# Designing a minibinder for ribosomal protein uS7

Our target is small ribosomal subunit protein uS7 from Endomicrobium trichonymphae.

Target sequence: MPRKALKPKEKRGLPEPDSKFGSVQIARFISKLNFEGKKSIAESIMYGSFDIIKERTGEDPVSVFNRALENIRPLLEVRPRRVGGATYQVPMEVPVIRSTTLAINWLIGIARSKTGKPMREKLAQEIIDASKKEGAAVKKREDTHKMAEANKAFAHYRW

Starting binder: QNYSLAELREKLRQWKRAQKTFKELEELLAKYLAEFEAEGLDKELIDWYATNVEYNKENIAKMQETINEIEAAIAEAEAAQ

Every structure and every change in binding we discuss is predicted rather than measured.

## 1. Q14S

We begin in the binder's first helix with Q14S, where Gln14 just grazes the target's Tyr157. Against the starting design, predicted binding is a tie. Serine rests against that same tyrosine, so the longer side chain seems to add little. We keep the starting design.

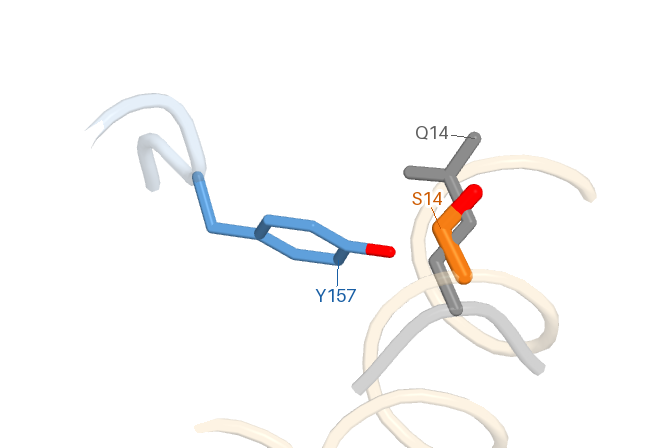
Q14S beside target Tyr157, with the old side chain gray, the new one orange and the target blue. Here and below, any dashes link polar atoms that lie close in one sampled model; the text counts only contacts that most of the models share.

## 2. E35R and F36M

Next come E35R and F36M. The binder's Glu35 forms a salt bridge with target Lys140, while Phe36 lies against target Trp106 and Lys140. Predicted affinity for this variant goes down.

Its position on the target is uncertain, so we cannot read new contacts. Arginine might repel the lysine, and methionine might replace the ring poorly. Neither stays.

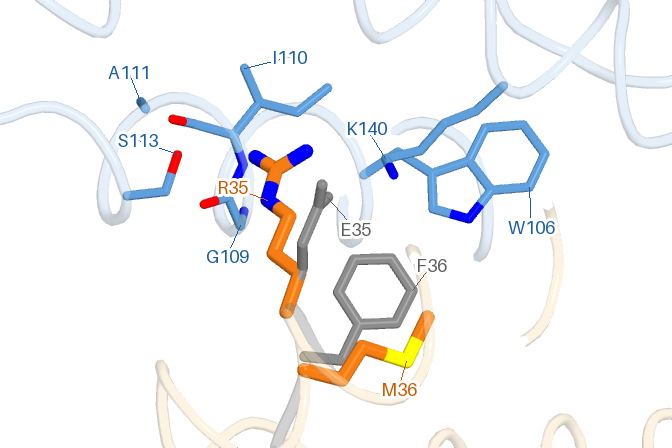
E35R and F36M laid onto the earlier pose, near target Trp106, Ser113 and Lys140.

## 3. F22Y and I70T

F22Y and I70T alter both binder helices. Phe22 sits against the target's Ala150, Asn151 and Phe154, and Ile70 against its Trp159. With this pair, the binder's modelled hold on the target loosens.

No reliable placement emerges. Both substitutions bring a hydroxyl into a largely nonpolar contact, so either could be responsible, and we drop both.

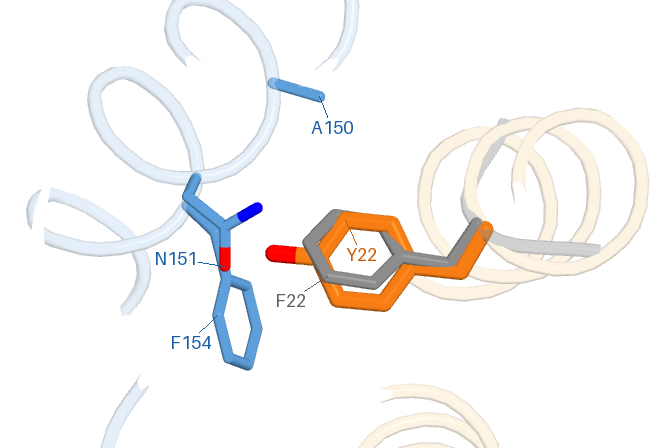
F22Y superimposed on the earlier pose, with target Ala150, Asn151 and Phe154.

## 4. L25E and E39G

Now take L25E and E39G in the first helix, where Leu25 touches target Met147 and Glu39 touches target Ser113. Compared with the best design so far, this variant's computed binding is judged worse.

Again the pose is unresolved. A charge beside methionine is plausibly costly, and glycine may weaken the helix end. We still have the starting design.

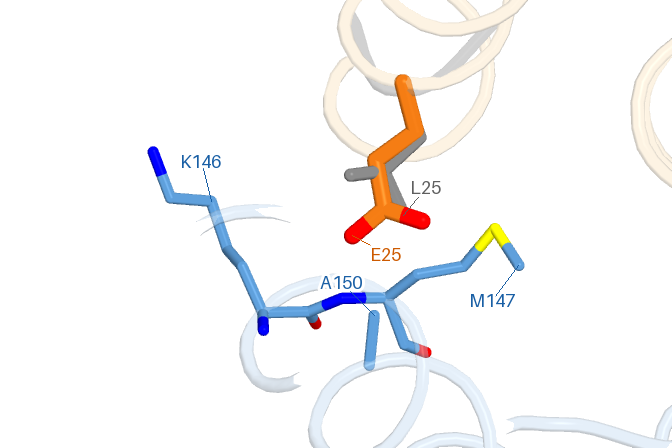
L25E placed in the earlier pose, near target Lys146, Met147 and Ala150.

## 5. E58I and M63K

In the second helix we have E58I and M63K. Glu58 has no lasting target contact, while Met63 leans on target Phe154. Against the best design so far, the predicted advantage goes to the variant, and we carry both forward.

Neither new residue steadily touches the target. The binder's Ala18 and Thr21 now meet Phe154, its Trp15 leaves that ring, and its Asn59 loses a hydrogen bond to target Gln89. Repacking may help, but the contacts offer no clear explanation.

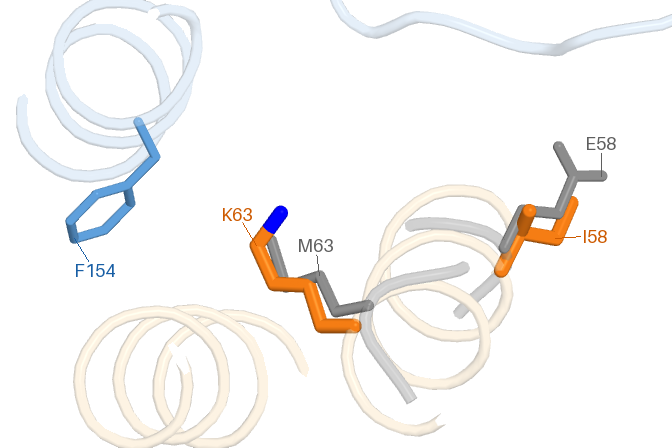
E58I and M63K, shown with target Phe154.

## 6. K20Q, Y32W, N56L and A80Q

K20Q, Y32W, N56L and A80Q arrive together. Tyr32 touches target Lys140 and Asp143, hydrogen bonding to the latter, and Asn56 brushes target Gln89 and Met147. The binder's Lys20 and Ala80 have no steady partners across the interface. Predicted affinity goes up sharply, and all four substitutions stay.

The binder shifts, bringing Trp32 against target Lys139 and Leu56 against Met147, while neither glutamine engages. Its Leu28, Leu29 and Phe36 gain contacts with target Lys146, Asp143 and Ala136, respectively. Leucine probably suits the greasy methionine better than asparagine does, though we cannot credit any one substitution.

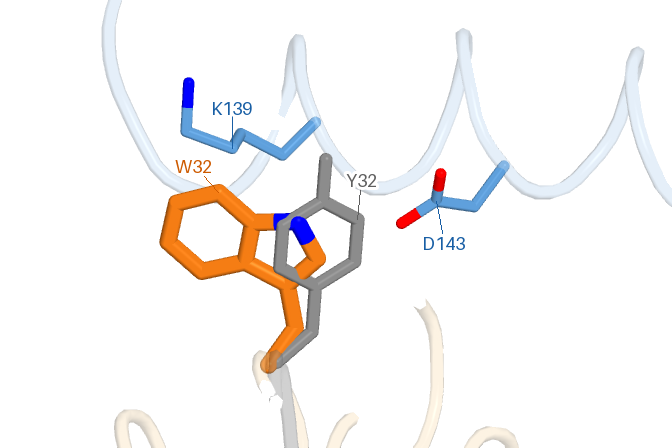
Y32W near target Lys139 and Asp143, with the old binder laid onto the new pose.

## 7. L41R and N52Q

Consider L41R and N52Q. Leu41, in the binder's connecting loop, rests on target Lys114. Asn52, in the second helix, hydrogen bonds to target Gln89 and touches target Met147. With these substitutions, the predicted hold loosens greatly, so we discard them.

The binder takes a different pose, with Arg41 skimming target Ala153 and Gln52 lacking a steady partner. Repulsion between arginine and Lys114 might disfavor the earlier arrangement, but the longer amide could also contribute.

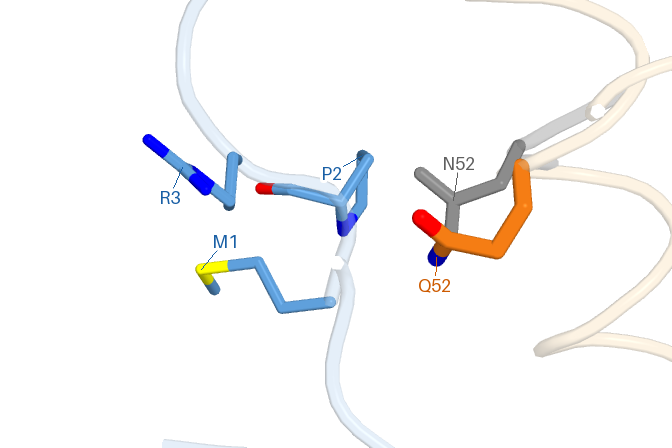
N52Q with target Met1, Pro2 and Arg3, the old binder overlaid on the new pose.

## 8. I58V

I58V trims one carbon from Ile58, a second-helix residue with no stable target contact. Set against the best design so far, the variant's predicted binding is judged better, and we keep valine.

Val58 makes no stable contact either, and binder Tyr55 stops packing against target Asn151. The contacts do not explain this gain.

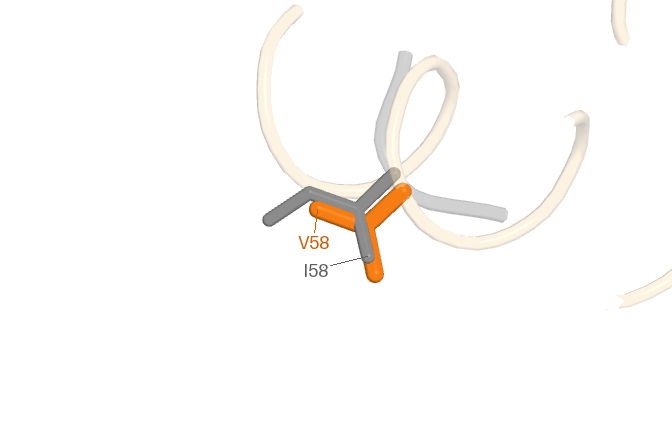
I58V, with no target residue near enough to draw.

## 9. R13E and W32R

Back in the first helix, we have R13E and W32R. Arg13 has no regular target partner, and Trp32 lies along target Lys139. In predicted binding, the variant has the advantage over the best design so far, and both substitutions go forward.

Arg32 still lies along Lys139, despite their like charges, and forms a salt bridge with target Asp143. Binder Glu35 now pairs with Lys139, perhaps offsetting the repulsion. This charge network is a plausible reason, although Glu13, without a steady contact, could help indirectly.

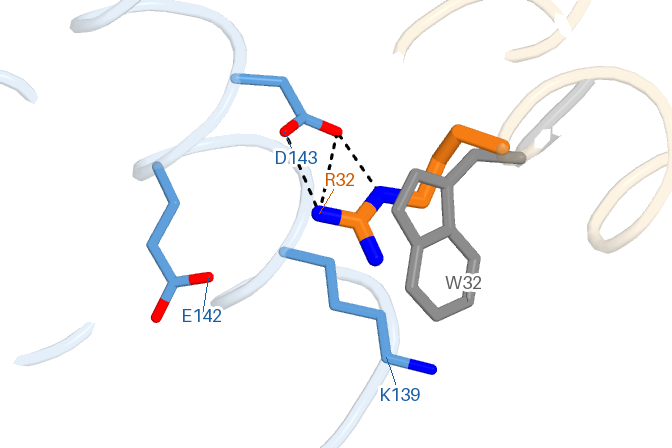
W32R among target Lys139, Glu142 and Asp143.

## 10. F36Y and L41M

What about F36Y and L41M? Phe36 now touches target Ala136 and Lys139, and Leu41 touches target Lys114. Predicted affinity stays about the same, so we adopt neither.

Tyr36 only grazes those partners, while Met41 settles on target Ile110. Binder Glu35 loses its salt bridge, but binder Tyr55 gains a hydrogen bond to target Asn151. Gains and losses may roughly cancel.

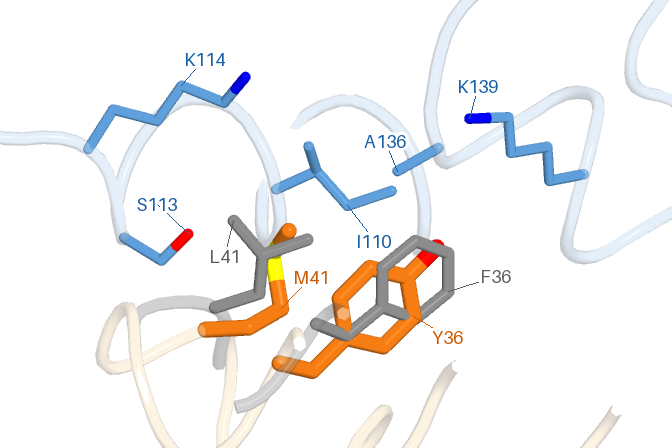
F36Y and L41M with target Ile110, Lys114, Ala136 and Lys139.

## 11. L28R

L28R replaces a first-helix leucine that lies against target Lys146. With this substitution, the modelled hold is essentially unchanged.

Arg28 forms salt bridges with target Glu142 and Asp143, yet remains against the positive Lys146. Repulsion and the cost of shedding water probably use up what the bridges offer. Leucine stays.

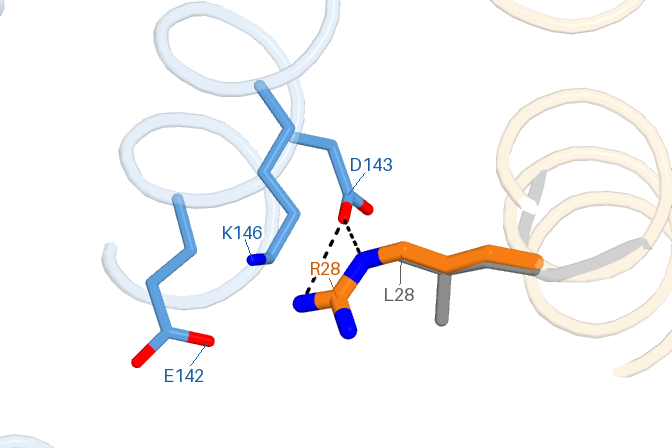
L28R beside target Glu142, Asp143 and Lys146.

## 12. N52K

N52K changes the binder asparagine that hydrogen bonds to target Gln89 and touches target Met147. Weighed against the best design so far, its computed binding is judged equivalent, and we retain asparagine.

Lys52 keeps both interactions, which suggests that a longer donor can fit here. Nearby, though, binder Trp48 loses contact with target Asp143 and Met147, and binder Tyr55 loses its hydrogen bond to the Gln89 backbone.

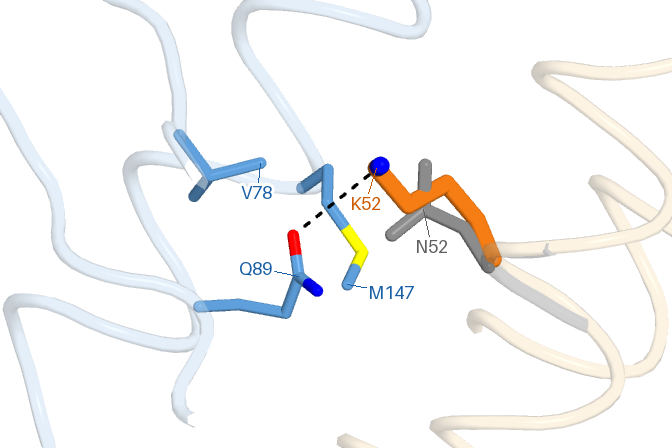
N52K with target Val78, Gln89 and Met147.

## 13. D42Y

D42Y takes us to the binder's loop, where Asp42 touches target Gly109. Against the best design so far, predicted binding comes out even.

Tyr42 keeps that contact, reaches target Ile110 and makes a backbone hydrogen bond to target Ser113. Extra contact here apparently buys little, and we stay with aspartate.

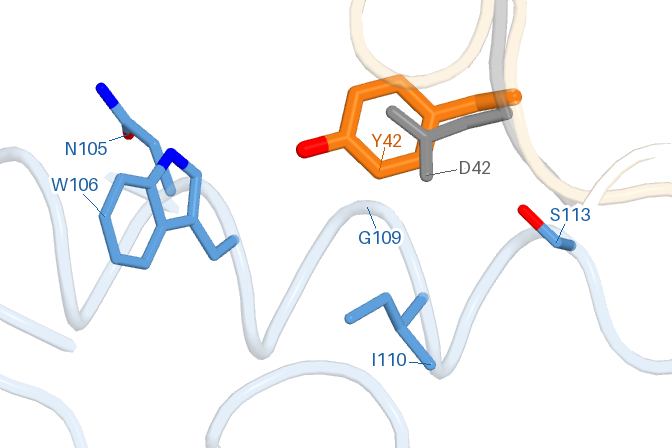
D42Y near target Gly109, Ile110 and Ser113.

## 14. Q14I, R17K, E35S and Y49D

This variant combines Q14I, R17K, E35S and Y49D. Gln14 touches target Tyr157, Arg17 brushes target Phe154, and Glu35 pairs with target Lys139. Tyr49 lies against target Lys140 and Asp143, hydrogen bonding to the aspartate. Predicted affinity goes down steeply, and none is kept.

Ile14 still meets Tyr157, but the other three make no steady contact, and binder Trp15 and Ala18 lose Tyr157. Replacing a ring with a negative charge near Asp143 looks costly, though the lost salt bridge and other changes may share the blame.

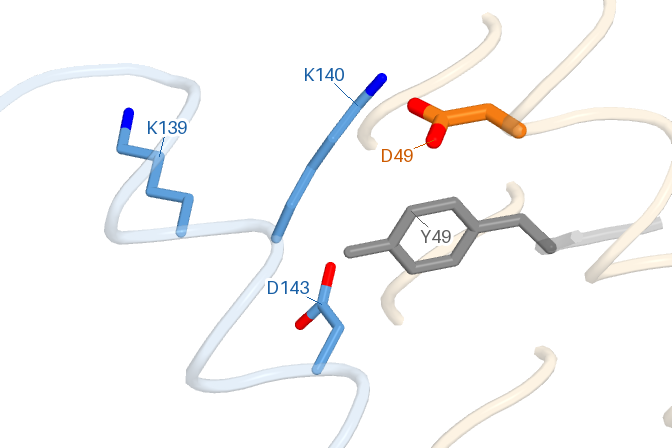
Y49D with target Lys139, Lys140 and Asp143.

## 15. A18D and L29P

A18D and L29P both fall in the first helix. Ala18 nestles against target Phe154 and Tyr157, and Leu29 against target Asp143. With these two, the expected hold loosens greatly, and we leave them behind.

Neither new residue keeps a target contact, and binder Thr21 and Phe22 both come away from Phe154. Aspartate is probably unwelcome beside those aromatic rings, and proline tends to break a helix. Either could account for the result.

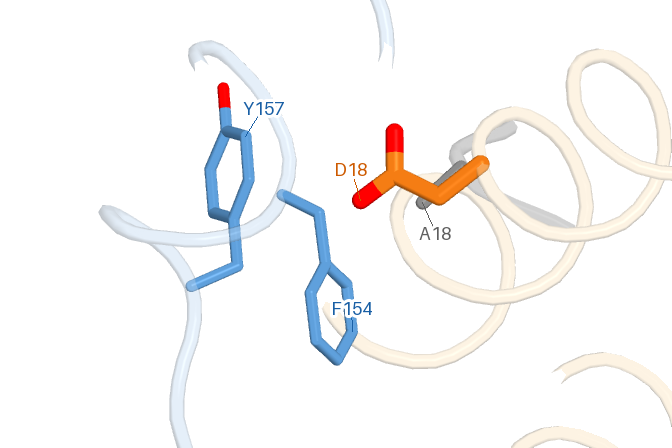
A18D beside target Phe154 and Tyr157.

## 16. R17Y, F22S, L25Q and T51L

Now we have R17Y, F22S, L25Q and T51L. Phe22 covers target Ala150 and Phe154, and Leu25 meets target Lys146 and Met147. Arg17 and Thr51 only skim target Phe154 and Gln89, respectively. Beside the best design so far, predicted binding is judged far worse, so nothing carries forward.

Tyr17 and Ser22 have no steady partners, Gln25 keeps leucine's and adds Ala150, and Leu51 still skims Gln89. Farther off, binder Tyr3 and Leu8 release target Trp159, and binder Lys11 loses its hydrogen bond to the target's Arg158 backbone. Removing the Phe22 ring is a likely contributor, though it is not isolated.

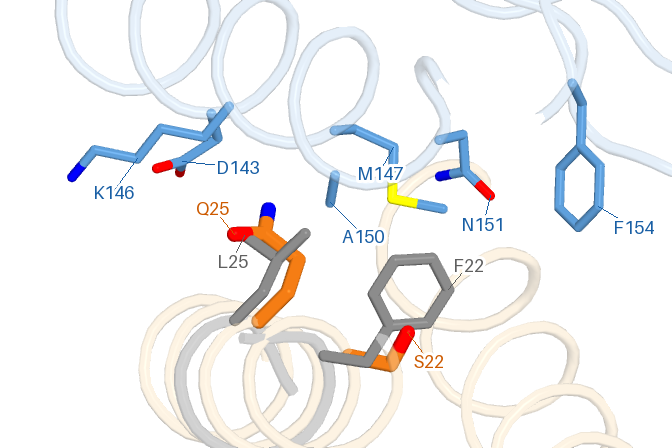
F22S and L25Q with target Lys146, Met147, Ala150 and Phe154.

## 17. F22R and L28E

F22R and L28E put charges where Phe22 meets target Ala150 and Phe154, and where Leu28 meets target Lys146. Predicted affinity goes down, and the variant is set aside.

Glu28 makes a salt bridge with Lys146, but Arg22 finds no stable partner. The binder's Tyr3, Leu8 and Lys11 lose the same interactions as in the previous variant. The new bridge apparently cannot make up for the lost nonpolar packing.

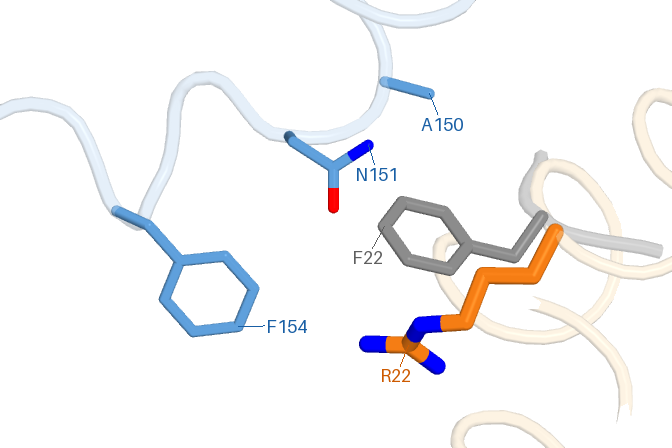
F22R near target Ala150, Asn151 and Phe154.

## What this target wants from a binder

The best design overall is variant 9, predicted to bind far better than the start, with a confidently modelled interface. It carries R13E, K20Q, Y32R, N56L, E58V, M63K and A80Q.

Final binder: QNYSLAELREKLEQWKRAQQTFKELEELLAKRLAEFEAEGLDKELIDWYATNVEYLKVNIAKKQETINEIEAAIAEAEAQQ

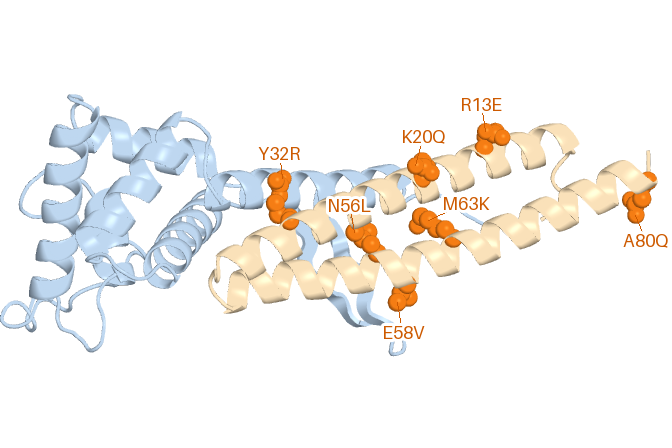
The final complex, with the target pale blue, the binder pale orange and side chains that differ from the start as orange spheres.

The predictions favor nonpolar cover for the target's aromatic end. The binder's Tyr3, Leu8, Trp15 and Ile70 gather around target Trp159, while a small Ala18 and an aromatic Phe22 meet target Phe154. Target Met147 draws a second hydrophobic cluster, the binder's Leu25, Trp48, Tyr55 and Leu56. Beside it, a hydrogen bond donor at binder position 52, either asparagine or lysine, serves target Gln89.

Along the target's charged stretch, the models favor matched partners: binder Arg32 and Tyr49 for target Asp143, and binder Glu35 for target Lys139. Additional contacts from binder positions 28 and 42 bring no predicted gain, whereas valine at 58 helps without any steady contact.

The predictions argue against charge at binder positions 18 and 25, polar replacements for Phe22, proline within the first helix, arginine at 35 or 41, and aspartate at 49. Each of these appears only alongside other substitutions, so each warning is an inference. The most consistent concerns Phe22, since every variant that replaces it is predicted to bind worse.